# Redesigning a nanobody against an aminopeptidase

The target is an aminopeptidase: MGDGRLDEGGAGGPAGDDDGAPDEGEVLDRIESVRLTPSEHQRVKDLVNGERMDRIRGHERRYLVVGAGGETGAGTRRDVVADLLDARTDPPAVAVRLEDFGLTPEEIRLWTRVFDVLCGRATHVVAVIEDFDGGYVWELGLLFAPSYREKLWVLKRRYPDGETERERFENGMAASHVELLLTGDRVREWVDADELRDAVDEIP

The starting nanobody, numbered sequentially along its chain: QLQLVESGGGLVQAGGSMRLSCAASGTIDFDYMGWHRQAPGKQRELVAKIWEDIPIYDDSVKGRFTISRDNTKNTVYLQMNSLKVEDTAVYYCAAKEGDYPSEDYWGQGTQVTVSS

Predicted complex (target, then binder):
């Protein structure tokens, strides 16, 4: 279904079956276990010890904002959330996105490692979800880890048109695993800018 | 069919101000509108975008530029204050009609030249 999008999301994920075929989360785990070369290890060390990570360490509230990236409408709404969180005071907050760390698309093996470090250092992970078809689905898959789910807040877009809602959220077998993230008690829905602001205000 | 038409560019001295306008010729309800710029020999970069009433700015222009949008006319404005020579570029209006599947719409560009 989702063709023609910026930063192409995956064509539907692998078919899950009842007999233990790997789901998207298990595929991502195997990717994370791939050994990094010494230069890749150094690249990760440079990123996680750099100035941006130092900035995160200096704040009591540290938000990792997950969602669509690039120059998309969904990416813009994710950026709105990041800006609102980053502007908080009393106590001071910082909000970051994975792309703030300058990884290239060719560095996919490093993205998951850096994401894991960011999740560990964040006080909150905030996922801005408008569909299960975007390029950020792999990040959602990593949030199944129990320690990361305890930090997770989900800001889910609602579509009043039921056909649109189905098209955005009910396609694909791989998407069924990320739907579990929507069953937590820290899910807030929004349809427009006012509701998005209200949803963000509920995040401590 | 849809066209984005920029206006308001030109020559201005450093420290000065300029206002750009961009109007869409259709009745499409854009998800967001915004401005990008391209200096000679450089890639096009985001300047500002606006979703509903919420603006997002590149760090290089925060505090100096203001984006606003008149949704009743599908028109977006960029007020540029405290202009610097490094703001010299062709400024492009951009709009996006939705998330999936959607196309980006671009204007033809308007030159802004900041002289020292």
């Amino acid at each position: 279904m989702g063709d023609g999008r910026l930063d192409e999301g995956g064509a539907g994920g692998p078919a899950g079956d009842d007999d233990g075929a790997p789901d998207e989360g298990e595929v991502l785990d195997r990717i994370e276990s791939v050994r990094l070369t010494p230069s890749e290890h150094q690249r990760v060390k440079d990123l996680v010890n750099g100035e941006r990570m130092d900035r995160i360490r200096g704040h009591e509230r540290r938000y990792l904002v997950v969602g669509a990236g690039g120059e998309t409408g969904a990416g813009t709404r994710r950026d709105v959330v990041a800006d609102l969180l980053d502007a908080r005071t009393d106590p001071p907050a910082v909000a970051v996105r994975l792309e703030d760390f300058g990884l290239t698309p060719e560095e996919i093996r490093l993205w998951t490692r850096v994401f894991d470090v960011l999740c560990g250092r964040a006080t909150h992970v905030v996922a801005v979800i408008e569909d299960f078809d975007g390029g950020y689905v792999w990040e959602l898959g990593l949030l199944f880890a129990p320690s990361y789910r305890e930090k997770l807040w989900v800001l889910k877009r609602r579509y009043p048109d039921g056909e649109t809602e189905r098209e955005r959220f009910e396609n694909g077998m791989a998407a069924s695993h990320v739907e579990l993230l929507l069953t937590g008690d820290r899910v807030r829905e929004w349809v427009d800018a006012d509701e998005l602001r209200d949803a963000v205000d509920e995040i401590p | 069919q849809l066209q984005l038409v920029e206006s308001g560019g030109g020559l201005v001295q450093a420290g000065g101000s300029m206002r750009l306008s961009c109007a869409a010729s259709g009745t499409i309800d854009f998800d967001y509108m915004g401005w990008h710029r391209q200096a000679p020999g450089k890639q096009r970069e985001l300047v500002a975008k606006i979703w509903e009433d919420i603006p997002i700015y590149d760090d290089s222009v925060k505090g100096r530029f203001t984006i606003s949008r008149d949704n009743t006319k599908n028109t977006v404005y960029l007020q540029m204050n405290s202009l610097k020579v490094e703001d010299t570029a062709v400024y492009y209006c951009a709009a996006k009609e939705g998330d999936y599947p959607s196309e980006d719409y671009w204007g033809q560009g308007t030159q802004v030249t900041v002289s020292s």

Every structure and outcome here is a computed prediction, not a laboratory measurement.

## The aromatic residues of CDR1 and CDR2

Y32F ranks about the same as the starting design and is not kept. The binder's Tyr32 rests on target Thr72 and Gly73 and hydrogen-bonds to the backbone of Glu71. Phenylalanine, lacking the hydroxyl, loses that bond but keeps the packing and also reaches target Thr76. The bond therefore looks dispensable.

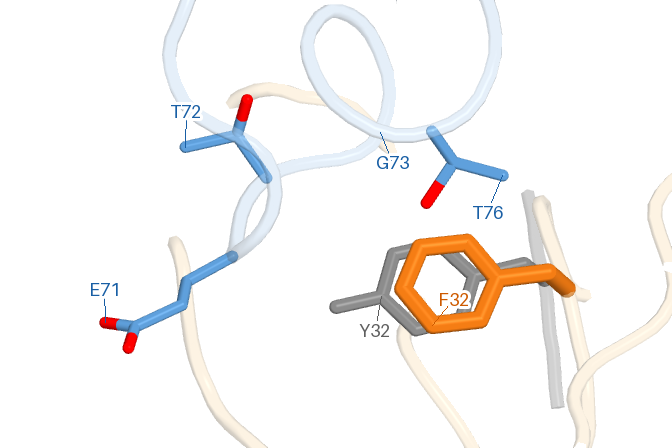
Y32F beside target Glu71, Thr72, Gly73 and Thr76, with the old side chain gray, the new one orange and target residues blue. Throughout, dashed lines are the polar contacts of just the one model drawn; some don't hold up in repeat predictions, and the text doesn't count them.

W51Q ranks far worse. In CDR2, Trp51 lies against target Arg77, Trp190, Asp192, Ala193 and Leu196, whereas the glutamine variant cannot be placed reliably on the target. A small polar amide probably cannot replace the broad ring that spans these two stretches of the target chain.

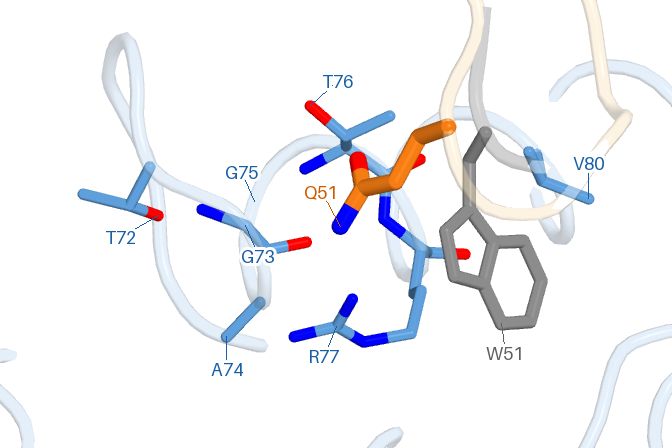
W51Q laid onto the earlier design's pose, near target Thr76, Arg77 and Val80.

## Position 54, between two target helices

I54V is predicted to be harmful. The binder's Ile54 touches target Val80 on one helix and Ala193 and Arg197 on another. Valine, one carbon smaller, reaches only Val80, which suggests it is too short to bridge them.

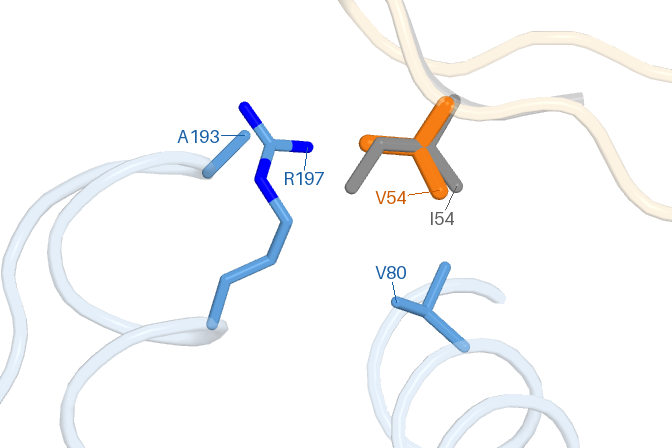
I54V with target Val80, Ala193 and Arg197.

With I54R, the design ranks far worse. No dependable complex emerges, so arginine's contacts are unknown. A long, positive side chain plausibly suits neither the nonpolar surface of target Val80 and Ala193 nor the positive charge of Arg197.

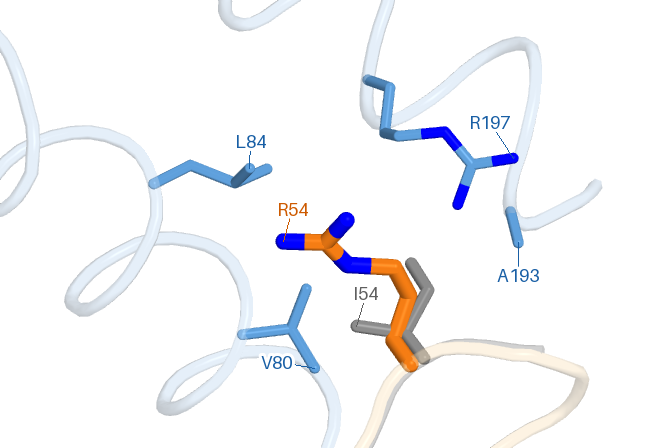
I54R among target Val80, Leu84, Ala193 and Arg197.

I54L ranks better and becomes the working design. Leucine gives up target Arg197 but still bridges Val80 and Ala193, and the binder's framework residue Lys62 gains a salt bridge to target Asp83. Since leucine and isoleucine are the same size, the benefit probably comes from where the side chain branches.

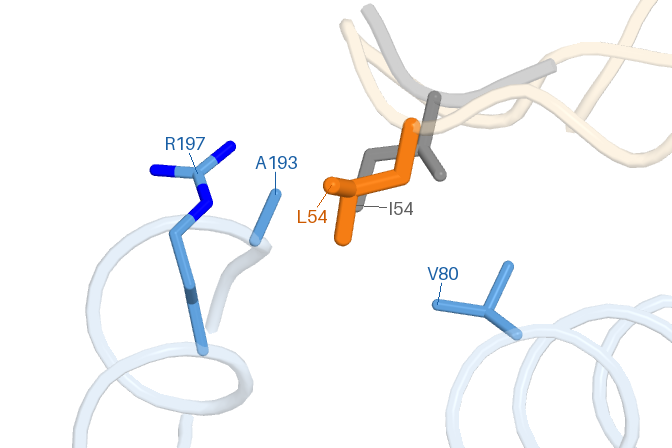
I54L with target Val80, Ala193 and Arg197.

## CDR3 and its neighboring loops

D31L/Y100L/D104T is predicted to be very harmful. Beforehand, Asp31 in CDR1 forms a salt bridge with target Arg77, while in CDR3 Tyr100 only grazes target Arg168 and Asp104 has no lasting partner. The variant has no trustworthy placement. Losing the salt bridge is a plausible cause, but the replacements cannot be judged separately.

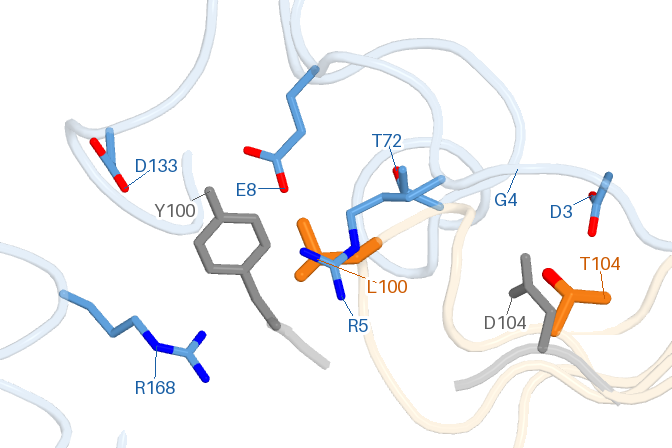
Y100L and D104T laid onto the earlier design's pose, with target residues including Thr72, Asp133 and Arg168.

L54I/D104G ranks worse. The binder's restored Ile54 regains target Arg197, but its Ile56 loses target Asp83 and its Lys96 loses target Thr72. Binder position 104 makes no consistent contact either way. The result agrees with the earlier preference for leucine, though the glycine may contribute.

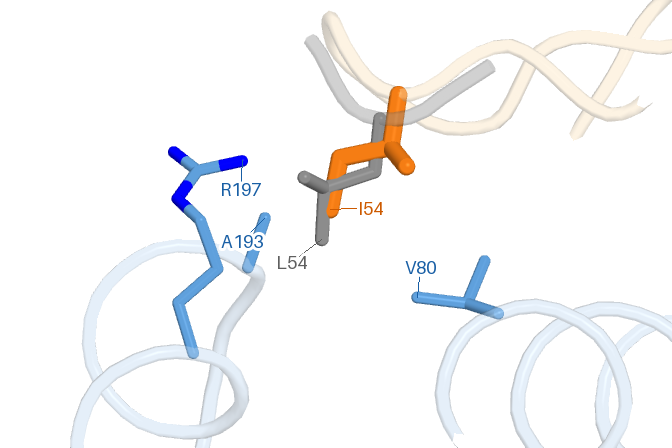
L54I with target Val80, Ala193 and Arg197.

The variant L54H/K96L/D99Y ranks far worse and yields no reliable complex. Along with the binder's bridging leucine, it removes Lys96, which hydrogen-bonds to the backbone of target Glu71 and leans on Thr72. It also removes binder Asp99, which pairs with target Arg77 and Arg157. Any of these losses could matter.

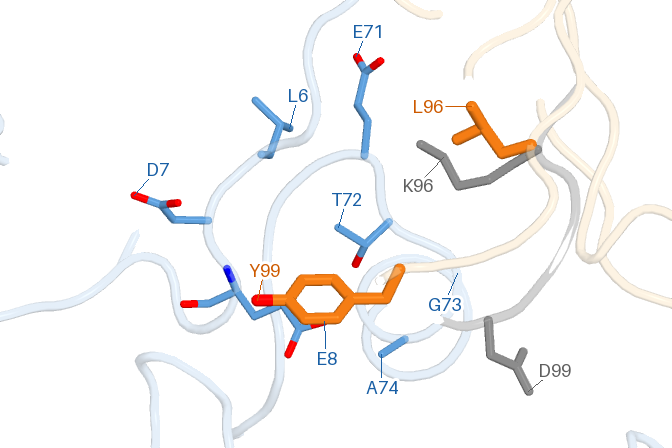
D99Y and K96L laid onto the earlier design's pose, near target Glu71, Thr72 and Gly73.

Y32V/I56V/Y100L is predicted to be helpful, and all three replacements join the working design. The binder's Val32 keeps only target Thr76, giving up tyrosine's contacts with Glu71, Thr72 and Gly73. Its Val56 holds target Asp79 and Val80 but lets go of Asp83, and its Leu100 brushes target Arg168 as tyrosine did. These reduced contacts do not explain the gain, and no single replacement can take the credit.

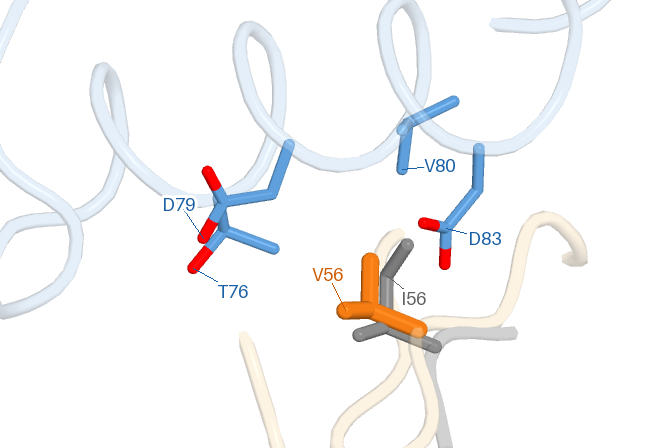
I56V beside target Thr76, Asp79, Val80 and Asp83.

K96V/P101D leaves the ranking essentially unchanged and is set aside. The binder's Val96 only skims target Gly73, losing lysine's hold on Glu71 and Thr72. Binder position 101 has no stable contact before or after, while Leu100 settles against target Arg168. The lysine's hydrogen bond seems to count for little, unless the other changes compensate.

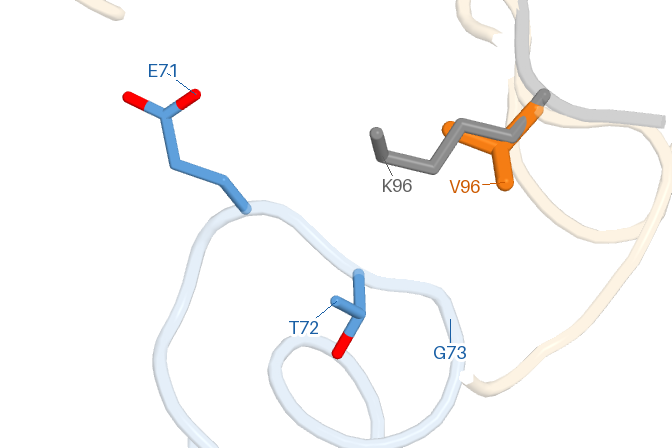
K96V with target Glu71, Thr72 and Gly73.

## CDR2 along the helices

D53Y/D104T ranks better, and both replacements carry forward. The binder's Asp53 forms a salt bridge with target Arg197 but sits near the like-charged Asp194. Tyrosine hydrogen-bonds to both and packs against them and Ala193. Meanwhile, binder Asp99 trades a salt bridge with target Arg168 for contacts with Thr72 and the Gly73 backbone.

Binder position 104 still has no regular partner, so added packing and relief of repulsion at position 53 are the likelier explanation, although D53Y is not tested alone.

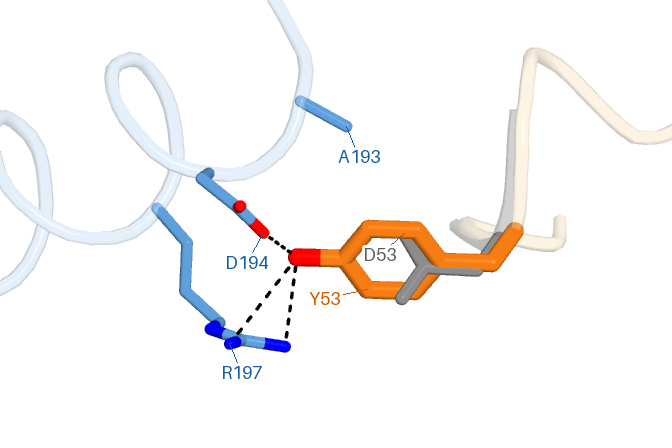
D53Y with target Ala193, Asp194 and Arg197.

L54N/V56P is predicted to be strongly harmful. The binder's Leu54 and Val56 both cover target Val80, and without them no convincing complex is modelled. Asparagine brings a polar group to a nonpolar patch, and proline may distort the backbone. Either could be responsible.

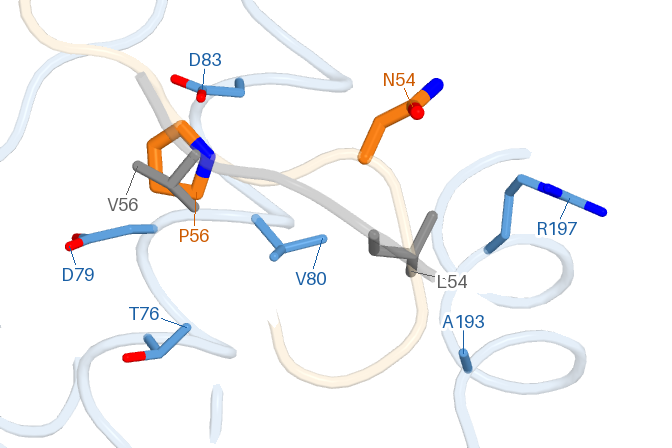
V56P and L54N laid onto the earlier design's pose, near target Asp79, Val80, Asp83 and Ala193.

Y53D/V56K/K96E ranks far worse. The binder's Asp53 again pairs with target Arg197 at the cost of approaching Asp194. Its Lys56 gains a salt bridge to target Asp83 but leaves Val80, and its Glu96 bonds to the backbone of target Gly73 instead of Glu71. Binder Lys49 also loses its salt bridge to target Asp79. The new charge pairs apparently fail to repay the combined losses.

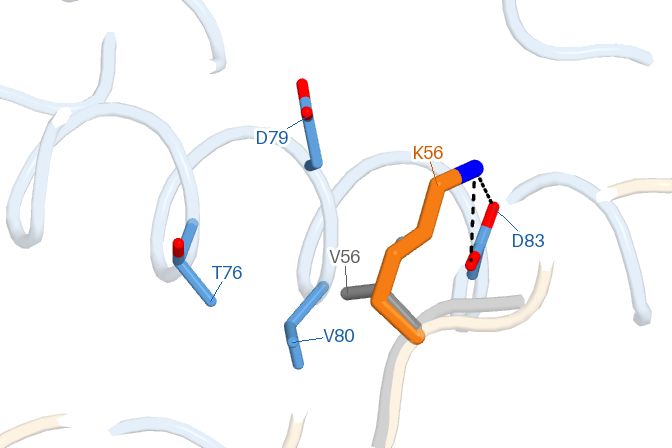
V56K beside target Thr76, Asp79, Val80 and Asp83.

## The target's Thr72 loop and the nearby helices

K96I is predicted to be harmless but no improvement, so lysine stays. Isoleucine keeps the packing against target Thr72 and drops the bond to Glu71, while binder Asp99 leaves Thr72 and pairs with target Arg77. This suggests that position 96 does not need its positive charge.

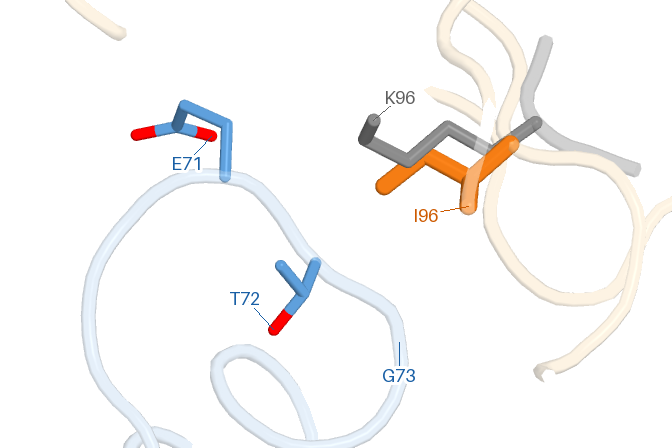
K96I with target Glu71, Thr72 and Gly73.

V32L ranks worse. Both side chains touch target Thr76, but with leucine, binder Lys49 loses its hydrogen bond to the target's Gly70 backbone and binder Asp99 loses target Thr72. Leucine's shape may nudge the loops apart. Bulk alone is an unlikely reason, since earlier designs accommodate aromatic rings here.

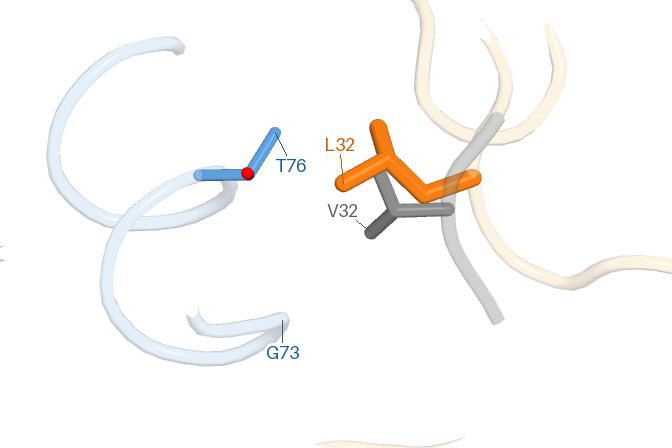
V32L with target Gly73 and Thr76.

D31W/Y53N/L54M is predicted to do considerable harm. The binder's Trp31 loses the salt bridge to target Arg77 and finds no steady substitute. Its Asn53 merely brushes target Ala193, without tyrosine's bonds to Asp194 and Arg197. Binder Met54 keeps leucine's contacts and adds target Arg197, but Trp51 slips off target Trp190. The damage may be shared among these sites.

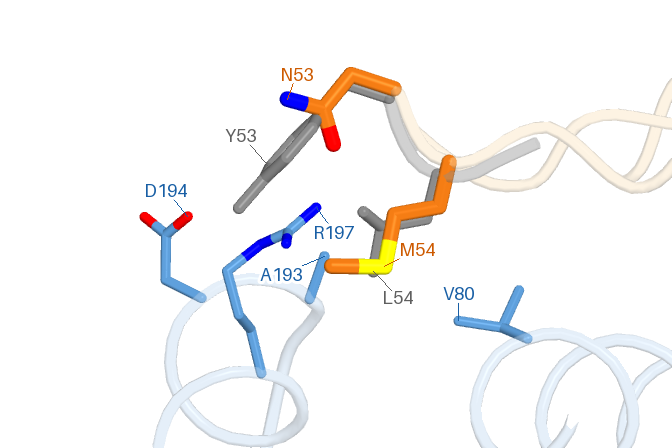
L54M and Y53N with target Val80, Ala193, Asp194 and Arg197.

P55R/K96E ranks worse than the working design. Binder Pro55 lightly touches target Val80 and Asp83, and arginine only grazes the latter. Binder Glu96 keeps target Thr72 but moves its backbone bond from Glu71 to Gly73, while binder Asp99 loses both Thr72 and Gly73. The two acids may compete for this loop, or CDR2 may miss proline's rigidity.

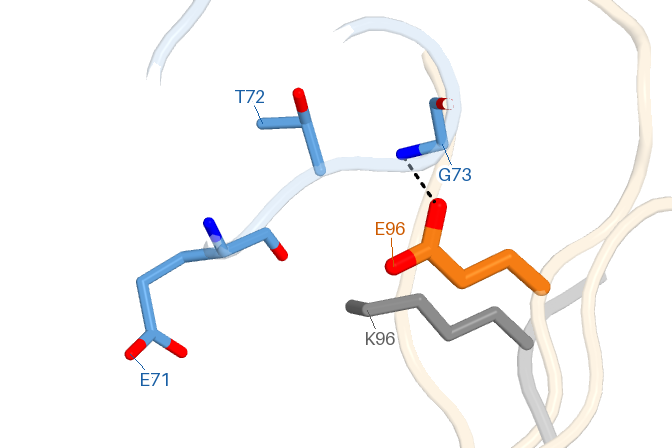
K96E with target Glu71, Thr72 and Gly73.

With L54V/V56I/D99Y, the design ranks far worse and cannot be positioned with confidence. The replacements alter both binder side chains lying on target Val80 and remove the aspartate that holds target Thr72 and Gly73. Valine at binder position 54 already ranked worse alone, but the other replacements may add to the drop.

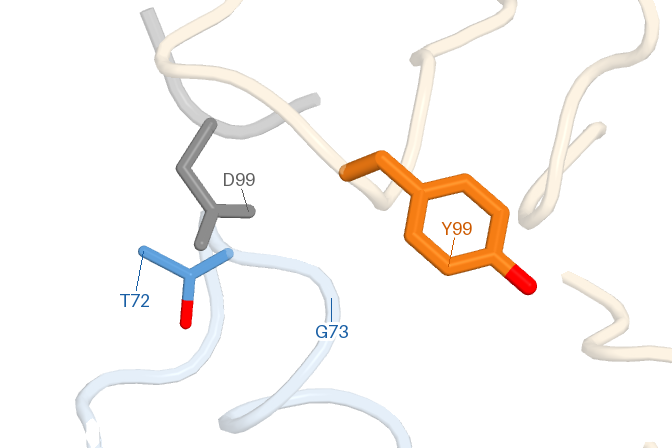
D99Y laid onto the earlier design's pose, beside target Thr72 and Gly73.

## The whole interface

The best design carries Y32V/D53Y/I54L/I56V/Y100L/D104T. It ranks far better than the start, and its interface is predicted with confidence.

Its sequence is: QLQLVESGGGLVQAGGSMRLSCAASGTIDFDVMGWHRQAPGKQRELVAKIWEYLPVYDDSVKGRFTISRDNTKNTVYLQMNSLKVEDTAVYYCAAKEGDLPSETYWGQGTQVTVSS

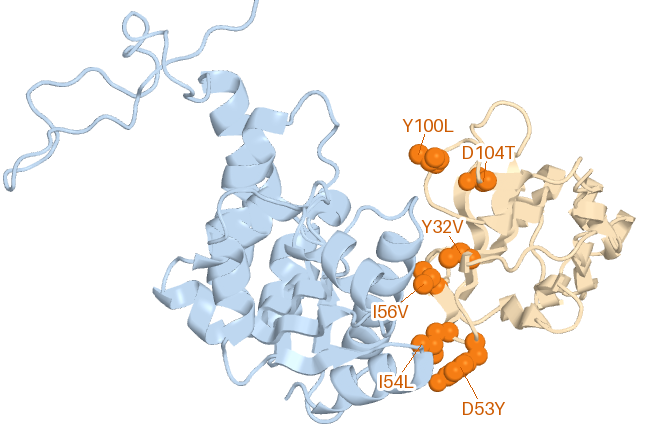
The final complex, with the target pale blue, the binder pale orange and side chains that differ from the start as orange spheres.

The predictions favor a binder whose CDR2 spans the target helices bearing Val80 and Ala193. That means a broad tryptophan ring at binder position 51 and leucine at 54, ahead of isoleucine or valine. They also favor a tyrosine at 53 that packs and hydrogen-bonds against target Asp194 and Arg197, and compact valines at binder positions 32 and 56, though these all arrived alongside other replacements.

Around this core, the best design keeps salt bridges from binder Asp31, Lys49 and Lys62 to target Arg77, Asp79 and Asp83, respectively, and holds binder Asp99 against the Thr72 loop. None of these binder residues is tested alone. Binder position 96 accepts either lysine or isoleucine.

The clearest things to avoid in the binder are glutamine at 51, a short or positive side chain at 54, and leucine in place of valine at 32. With less certainty, since the evidence comes from combined replacements, the predictions also disfavor polar residues at 54, proline or lysine at 56, glutamate at 96, and giving up the aspartates at 31 and 99.